# Substitutions in a minibinder against a DUF3127 domain-containing protein

The target is a DUF3127 domain-containing protein from a Flavobacteriales bacterium.

Target sequence: MEISGKITKIFDLKAFDSGFQLREFVVTTNEQYPQPLSMRFVNERCNILESFSEGDDVTAYCDIRGREYNGRYFVNLQAWKMEKLSQEQPTDDLLADEIPPQSNDVLLEESQEEDDLPF

Starting binder sequence: NPDSLTKEEVREMYEEALAEVEEKKKKVEKIKGVDVEKLKRDADDLLDYAYDAMEEGLENGEDLEEVLHDFIQLFMIIIDLVEEALAAAEEGD

Backbone model:
């Protein structure tokens, strides 16, 4: 799943005795009603954040994870890639079509949105 | 909400999440090409951290919704680690 916005917070790296690493950050969407979305990198992917700063405009690539325990629902955004937005991004520009002609629901095209691993 | 979370419910959900993690760790033990010992150390380290955070929050009278949310987030990270390892083993098969 791709989420574009501005990095509004980068938290401190949390390192564990085993060598496991975790780093949380927030991307706030650029919509009419901005949404602050908490995300995280783990292990060597935490290094990705070293190239970014709060205030950067980015596209974050995340898996959406969900769990239910005793009637309560929880969601995580597990990041695995991030890119800076720039004017020189060679992308396909803003297509005049509405947002990525995903007529419906991004689920299938984002390959296994219920799949725990984007990998 | 009048259905306030109780300490007993928090511990119960901890046990449910722990049982799920332990079952998924067993799946990893059945695959080759994965550094199972490293994965188990990472998972156990996160589990210890989650347990300590839960107990500290309960003892200090922290907001139970926040206590629950925080350790469940850690459990979900552990599950992702295990599932990533399973996927990597399939790829290297």
């Amino acid at each position: 799943m791709e989420i574009s916005g501005k990095i509004t917070k980068i938290f401190d790296l949390k390192a564990f005795d085993s060598g496991f690493q975790l780093r949380e950050f927030v991307v706030t969407t650029n919509e009419q009603y901005p949404q602050p979305l908490s995300m995280r990198f783990v292990n060597e992917r935490c290094n990705i954040l070293e190239s970014f700063s709060e205030g950067d405009d980015v596209t974050a690539y995340c898996d959406i994870r969900g769990r239910e325990y005793n009637g309560r629902y929880f969601v995580n955004l597990q990041a695995w890639k991030m890119e800076k937005l720039s004017q020189e991004q060679p992308t396909d520009d803003l297509l005049a079509d509405e947002i990525p002609p995903q007529s419906n629901d991004v689920l299938l095209e984002e390959s296994q949105e219920e799949d725990d691993l984007p990998f | 909400n009048p259905d306030s979370l109780t300490k007993e419910e928090v511990r119960e959900m901890y046990e449910e999440a722990l049982a799920e993690v332990e079952e998924k760790k067993k799946k990893v033990e059945k695959i080759k090409g994965v550094d199972v010992e490293k994965l188990k150390r990472d998972a156990d380290d996160l589990l210890d951290y989650a347990y300590d955070a839960m107990e500290e929050g309960l003892e200090n009278g922290e907001d139970l919704e926040e206590v629950l949310h925080d350790f469940i987030q850690l459990f979900m990270i552990i599950i992702d680690l295990v599932e990533e390892a399973l996927a990597a083993a399939e790829e290297g098969d």

All structures and binding outcomes here are predictions from modelled interfaces, not measurements.

## 1. Y49G

With Y49G, the binder's predicted hold on the target is essentially unchanged. Tyr49, in binder helix 2, rests against the target's Phe16, and glycine gives up that contact. Binder Gln73 also loses a hydrogen bond to the backbone of target Val75. The aromatic pairing apparently contributes little, and the starting sequence remains the template.

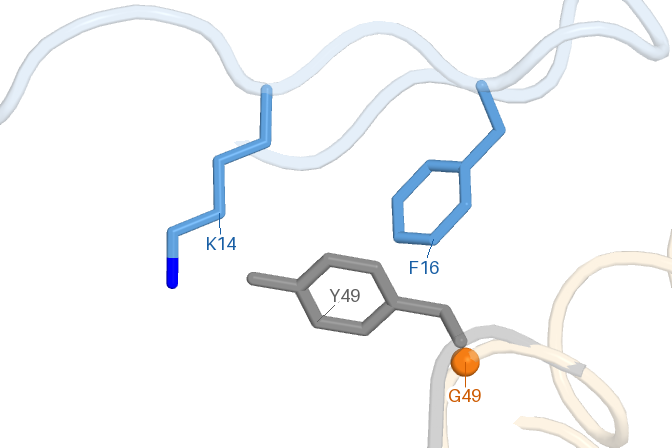
Y49G near target Lys14 and Phe16, with the old side chain gray, the new one orange and target residues blue. Throughout, dashed lines are the polar contacts of just the one model drawn; the text counts only contacts that most of the models share.

## 2. K38R/L46Q/E84I

The K38R/L46Q/E84I variant is predicted to engage the target far less strongly than the template does. In helix 2, Arg38 lies against target Asp17 and Ser18 but lacks the lysine's backbone hydrogen bond. Leu46 sits against target Phe16 and Phe20, whereas Gln46 only grazes Lys14 and Phe16. Ile84, in helix 3, gains contact with target Phe20 and Val42. A polar amide facing two aromatic rings is a plausible culprit, though it is not tested alone.

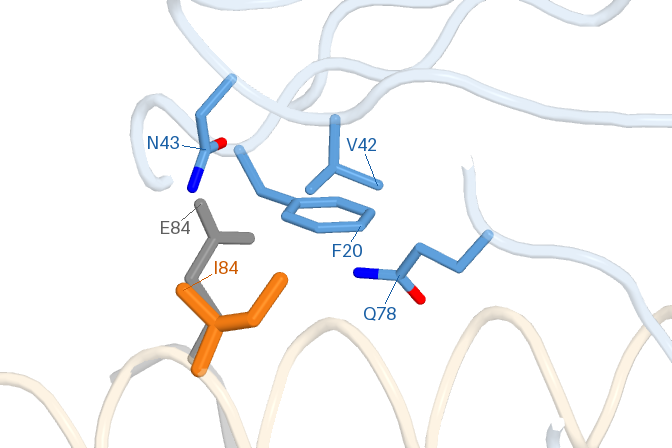
E84I with target Phe20, Val42, Asn43 and Gln78, the old binder laid onto the new pose.

## 3. M13I

Once M13I is in the sequence, predicted affinity is higher. Met13, in helix 1, touches target Tyr69, Asn70 and Arg72; isoleucine keeps Tyr69 and Asn70 but drops Arg72. The contacts do not explain the gain, although a stiffer hydrophobic side chain may settle beside the tyrosine more readily. This design becomes the template.

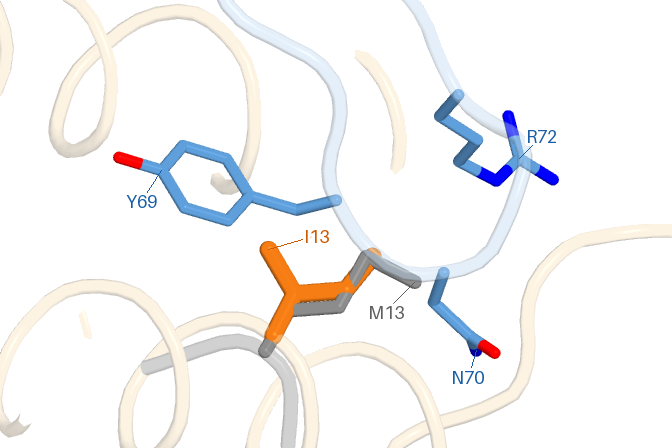
M13I beside target Tyr69, Asn70 and Arg72.

## 4. K38Q

Computed affinity following K38Q stays at about the template's level. In this template Lys38 only brushes target Asn43, while glutamine hydrogen-bonds to the backbone of target Ser18. An exposed hydrogen bond competes with water, which may be why it buys so little. Lys38 stays.

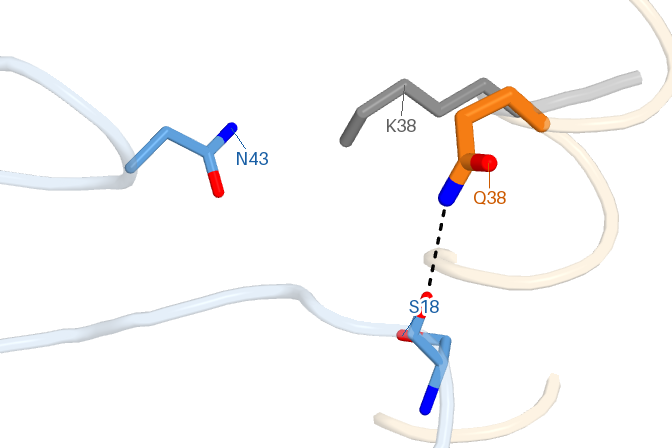
K38Q near target Ser18 and Asn43.

## 5. E20D/D80N

With E20D/D80N, the modelled hold tightens. In helix 1, the shorter Asp20 preserves the glutamate's salt bridge to target Arg67 and hydrogen bond to Tyr69, and now leans against that tyrosine. In helix 3, Asn80 trades a salt bridge with target Arg65 for hydrogen bonds to Arg65 and Gln78, while binder Glu83 picks up the salt bridge. An amide can both donate and accept, which may suit this mixed polar patch. Either substitution could be responsible, and both are carried forward.

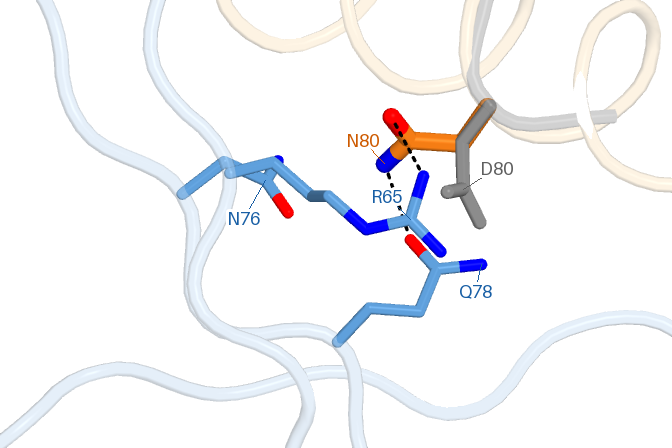
D80N among target Arg65, Asn76 and Gln78.

## 6. D20M/Q73F

The D20M/Q73F variant is expected to bind far more weakly than the template. Met20 still touches target Tyr69, but loses the hydrogen bond to it and the salt bridge to Arg67. In helix 3, Phe73 lies against target Arg40 and Asn76, where glutamine hydrogen-bonded to Asn76 and the Val75 backbone. Both substitutions probably cover polar groups without satisfying them, though their costs cannot be separated.

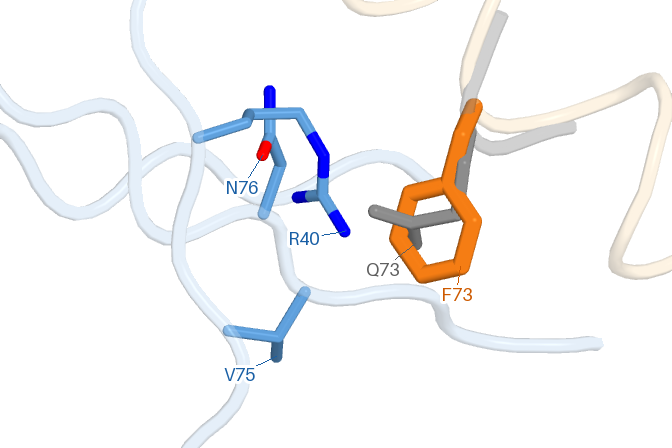
Q73F against target Arg40, Val75 and Asn76.

## 7. E16D/D45L

Once E16D/D45L is in the sequence, computed affinity is lower. Glu16, in helix 1, lies along target Tyr69 and hydrogen-bonds to the Asn70 backbone; aspartate hardly reaches the tyrosine. Asp45, in helix 2, hydrogen-bonds to the target's Asp17–Ser18 loop, whereas leucine simply touches Ser18. Leucine removes the like charge near Asp17, but the lost hydrogen bonds at either site, or both, seem to matter more.

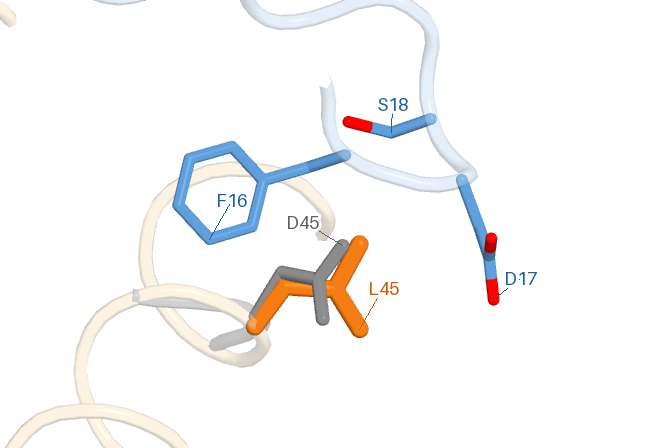
D45L beside target Phe16, Asp17 and Ser18.

## 8. L5K/I72L/I77L

Predicted affinity following L5K/I72L/I77L falls sharply, and the binder can no longer be placed reliably on the target. In the template, Leu5 in the N-terminal loop touches target Arg72. In helix 3, Ile72 meets target Tyr69 and Phe74, and Ile77 meets Phe20, Leu22 and Arg40. Lysine could repel Arg72, and leucine's different branching could spoil either hydrophobic fit, but without a trustworthy pose these remain guesses.

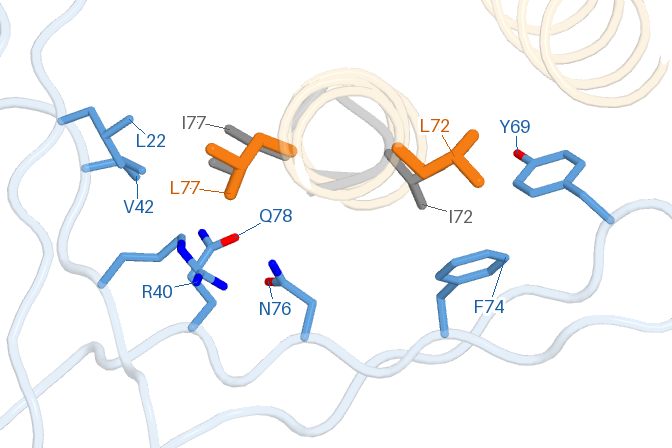
I77L and I72L with target Leu22, Arg40, Val42, Tyr69, Phe74, Asn76 and Gln78.

## 9. I77A

With I77A, the predicted hold loosens greatly. Isoleucine fills the space against target Phe20, Leu22 and Arg40, while alanine scarcely reaches Phe20 and Leu22. A new hydrogen bond from binder Glu84 to target Gln78 does not compensate. This single substitution marks Ile77 as a likely hydrophobic anchor that needs both its bulk and, perhaps, its shape.

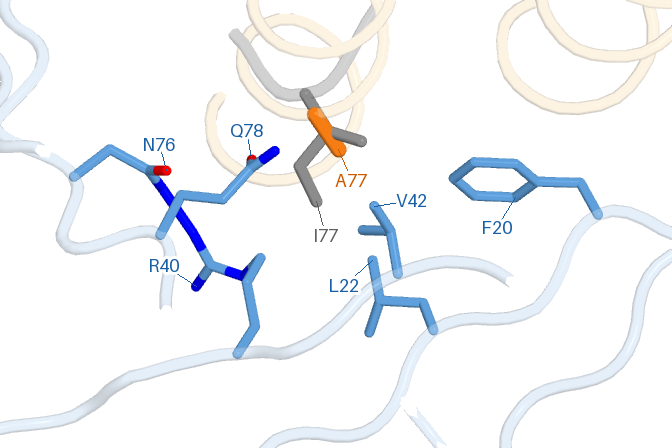
I77A among target Phe20, Leu22, Arg40, Val42, Asn76 and Gln78.

## 10. L74K/M76V

The L74K/M76V variant engages the target less strongly than the template in the model. Both sites are in helix 3. Leu74 only skims target Leu22, and lysine makes no lasting contact. Met76 spreads across two target strands, from Arg65–Arg67 to Phe74–Asn76, whereas valine reaches only Asn76. Losing methionine's long, adaptable side chain is the more visible cause, but the lysine may contribute.

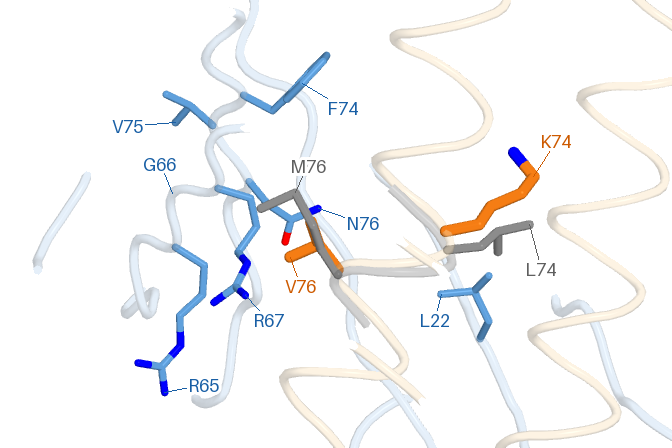
M76V and L74K with target Leu22, Arg65, Gly66, Arg67, Phe74, Val75 and Asn76.

## 11. D42H

Once D42H is in the sequence, expected affinity is about the same. Asp42, in helix 2, hydrogen-bonds to target Ser18 and touches Phe20. Histidine lies against both without the hydrogen bond, and binder Tyr49 loses touch with target Lys14. The site seems not to need an acid, but the template keeps Asp42.

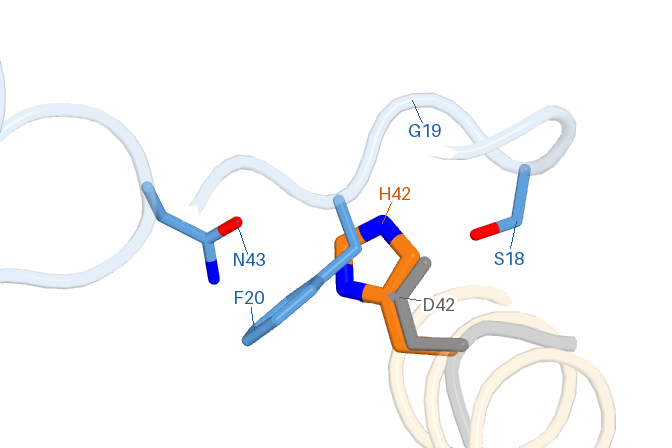
D42H near target Ser18, Gly19, Phe20 and Asn43.

## 12. L5H/E16Q

Modelled affinity following L5H/E16Q decreases relative to the template. His5 loses the leucine's contact with target Arg72. Gln16 retains the glutamate's contact with target Tyr69 and hydrogen bond to the Asn70 backbone, and removes a like charge near target Glu68. The visible loss is therefore at position 5, although removing an acid from a binder facing so many arginines could also hurt.

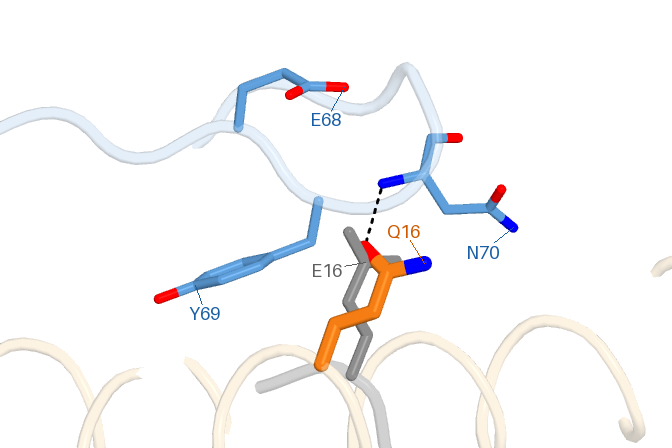
E16Q beside target Glu68, Tyr69 and Asn70.

## 13. L74F

The L74F variant is predicted to bind less strongly than the template. Where leucine only grazes target Leu22, phenylalanine reaches Phe16, and binder Ile13 gains contact with target Arg72 and Phe74. However, the neighbouring binder Gln73 loses its hydrogen bonds to target Val75 and Asn76. The larger ring may shift the binder enough to cost more than the added packing returns.

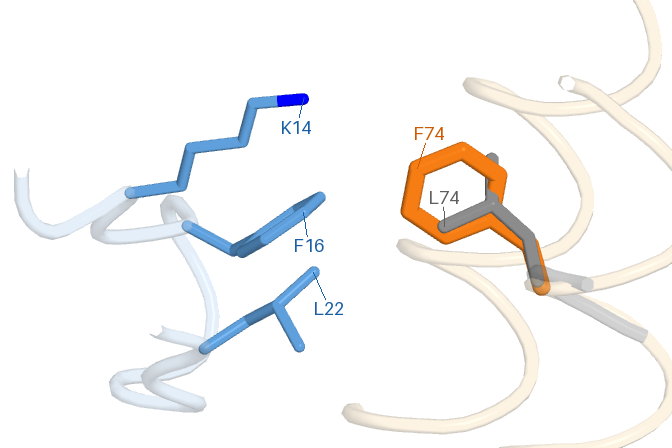
L74F near target Lys14, Phe16 and Leu22.

## 14. A17F

With A17F, the computed hold is much looser. Ala17, in helix 1, sits against target Tyr69; phenylalanine contacts Arg67 instead. Binder Ile72 also loses Tyr69, and Ile13 and Glu16 lose their contacts with target Asn70. The alanine evidently leaves room for the tyrosine to nestle between helices 1 and 3, and a large ring probably crowds it out.

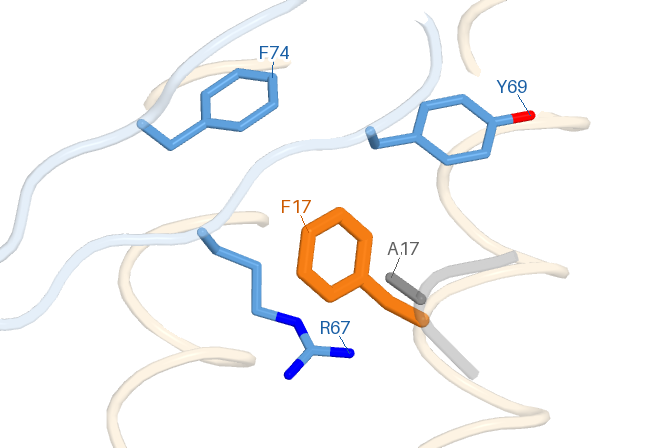
A17F with target Arg67, Tyr69 and Phe74.

## 15. E12V/L46I/E84D

Once E12V/L46I/E84D is in the sequence, predicted affinity is higher. In helix 1, Val12 rests against target Asn70, which glutamate only brushed, and Ile13 regains target Arg72. Ile46 keeps the leucine's hydrophobic contacts with target Phe16 and Phe20. Glu84 sat near the like-charged target Asp63, whereas the shorter Asp84 forms a salt bridge with Arg65. Better packing and better charge pairing could both help; none of the substitutions is isolated, and all three enter the template.

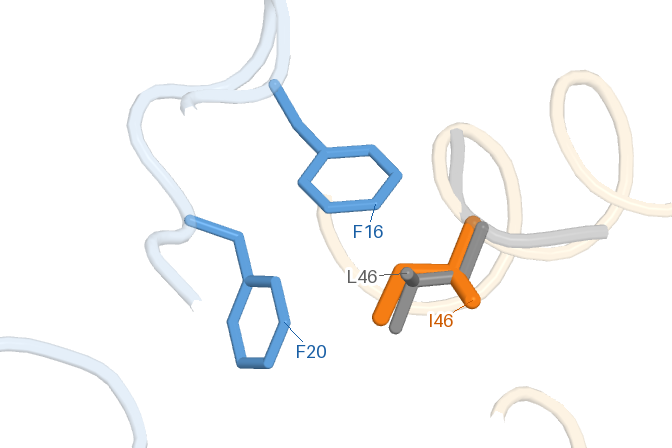
L46I against target Phe16 and Phe20.

## 16. A17G/D42H/D45S

Expected affinity following A17G/D42H/D45S is roughly maintained. Gly17 has less contact with target Tyr69 than alanine but does not crowd it. His42 keeps the hydrogen bond to target Ser18 and lies along Ser18–Phe20. Ser45 preserves the aspartate's hydrogen bonds to the backbone of target Asp17 and Ser18, without the like charge. Small gains and losses may cancel, and the template is unchanged.

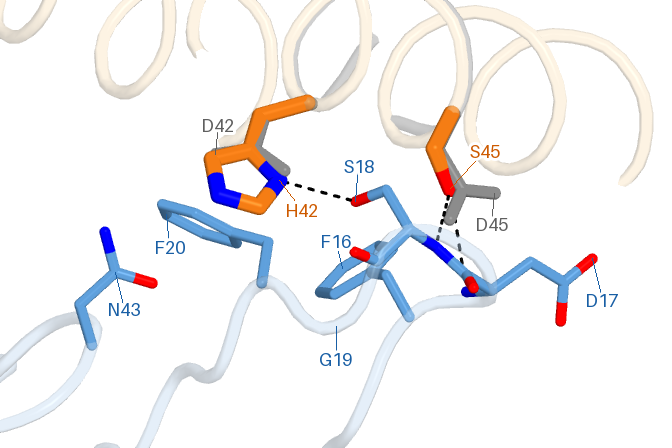
D45S and D42H with target Phe16, Asp17, Ser18, Gly19, Phe20 and Asn43.

## 17. I13L/R41N/N80D

With I13L/R41N/N80D, the predicted hold loosens. Leu13 touches target Tyr69, Asn70 and Arg72 just as isoleucine does, and position 41 in helix 2 only grazes target Ser18 either way. Asp80 restores the salt bridge with target Arg65 but gives up asparagine's hydrogen bonds to Arg65, Asn76 and Gln78. With binder Glu83 and Asp84 already pairing with Arg65 in the template, another acid may be redundant. That agrees with design 5, though neither design tests position 80 alone.

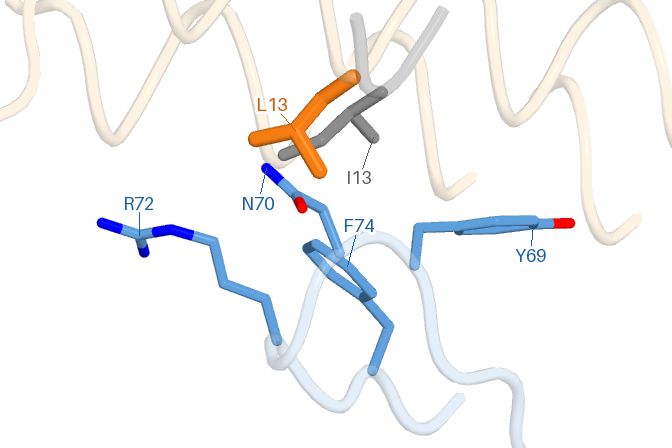
I13L beside target Tyr69, Asn70, Arg72 and Phe74.

## 18. K26R/D45S

The K26R/D45S variant is computed to engage the target about as strongly as the template. Position 26, in helix 1, has no persistent target contact with either side chain. Ser45 loses contact with target Phe16 but again hydrogen-bonds to the backbone of Asp17 and Ser18, suggesting that these bonds matter more than the charge. Neither substitution is kept.

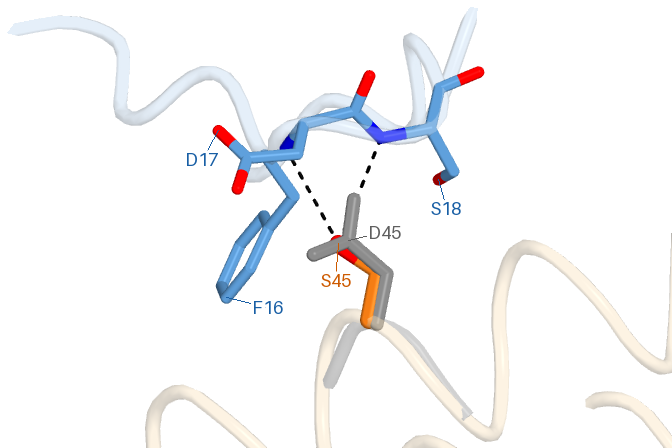
D45S beside target Phe16, Asp17 and Ser18.

## The final design and what the target wants

The best is design 15, carrying E12V/M13I/E20D/L46I/D80N/E84D. Its interface is modelled with confidence, and it is predicted to bind far better than the starting binder.

Final binder sequence: NPDSLTKEEVRVIYEEALADVEEKKKKVEKIKGVDVEKLKRDADDILDYAYDAMEEGLENGEDLEEVLHDFIQLFMIIINLVEDALAAAEEGD

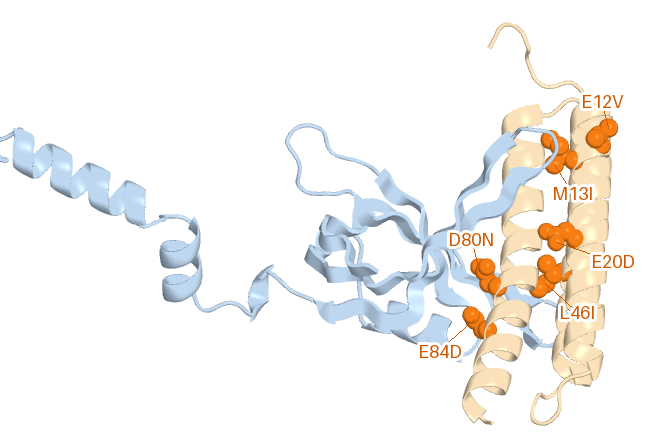
The final complex, with the target pale blue, the binder pale orange and side chains that differ from the start as orange spheres.

The predictions favor a closely fitted hydrophobic centre on the target's strands. Binder Ile77 against target Phe20 and Leu22 has the clearest support. Long Met76 across the strands, Ile72 at target Tyr69 and Phe74, and isoleucine or leucine at position 46 complete it, though these are tested only in combinations. Around target Tyr69 and Asn70, the models prefer isoleucine to methionine at binder position 13 and a small residue at 17, with Val12 and Glu16 alongside.

The favored polar contacts surround this centre. Binder Asp20, Glu83 and Asp84 meet target Arg65 or Arg67, while the amides of Gln73 and Asn80 hydrogen-bond around target Asn76. Position 45 suits a small hydrogen-bonding residue, aspartate or serine, facing the target's Asp17–Ser18 loop. Binder positions 38, 42 and 49 tolerate the single substitutions tried.

The predictions argue against shrinking Ile77 or placing phenylalanine at binder position 17 or 74. More tentatively, they disfavor shortening Met76, making Leu5 or position 46 polar, and putting hydrophobic side chains at 20, 45 or 73.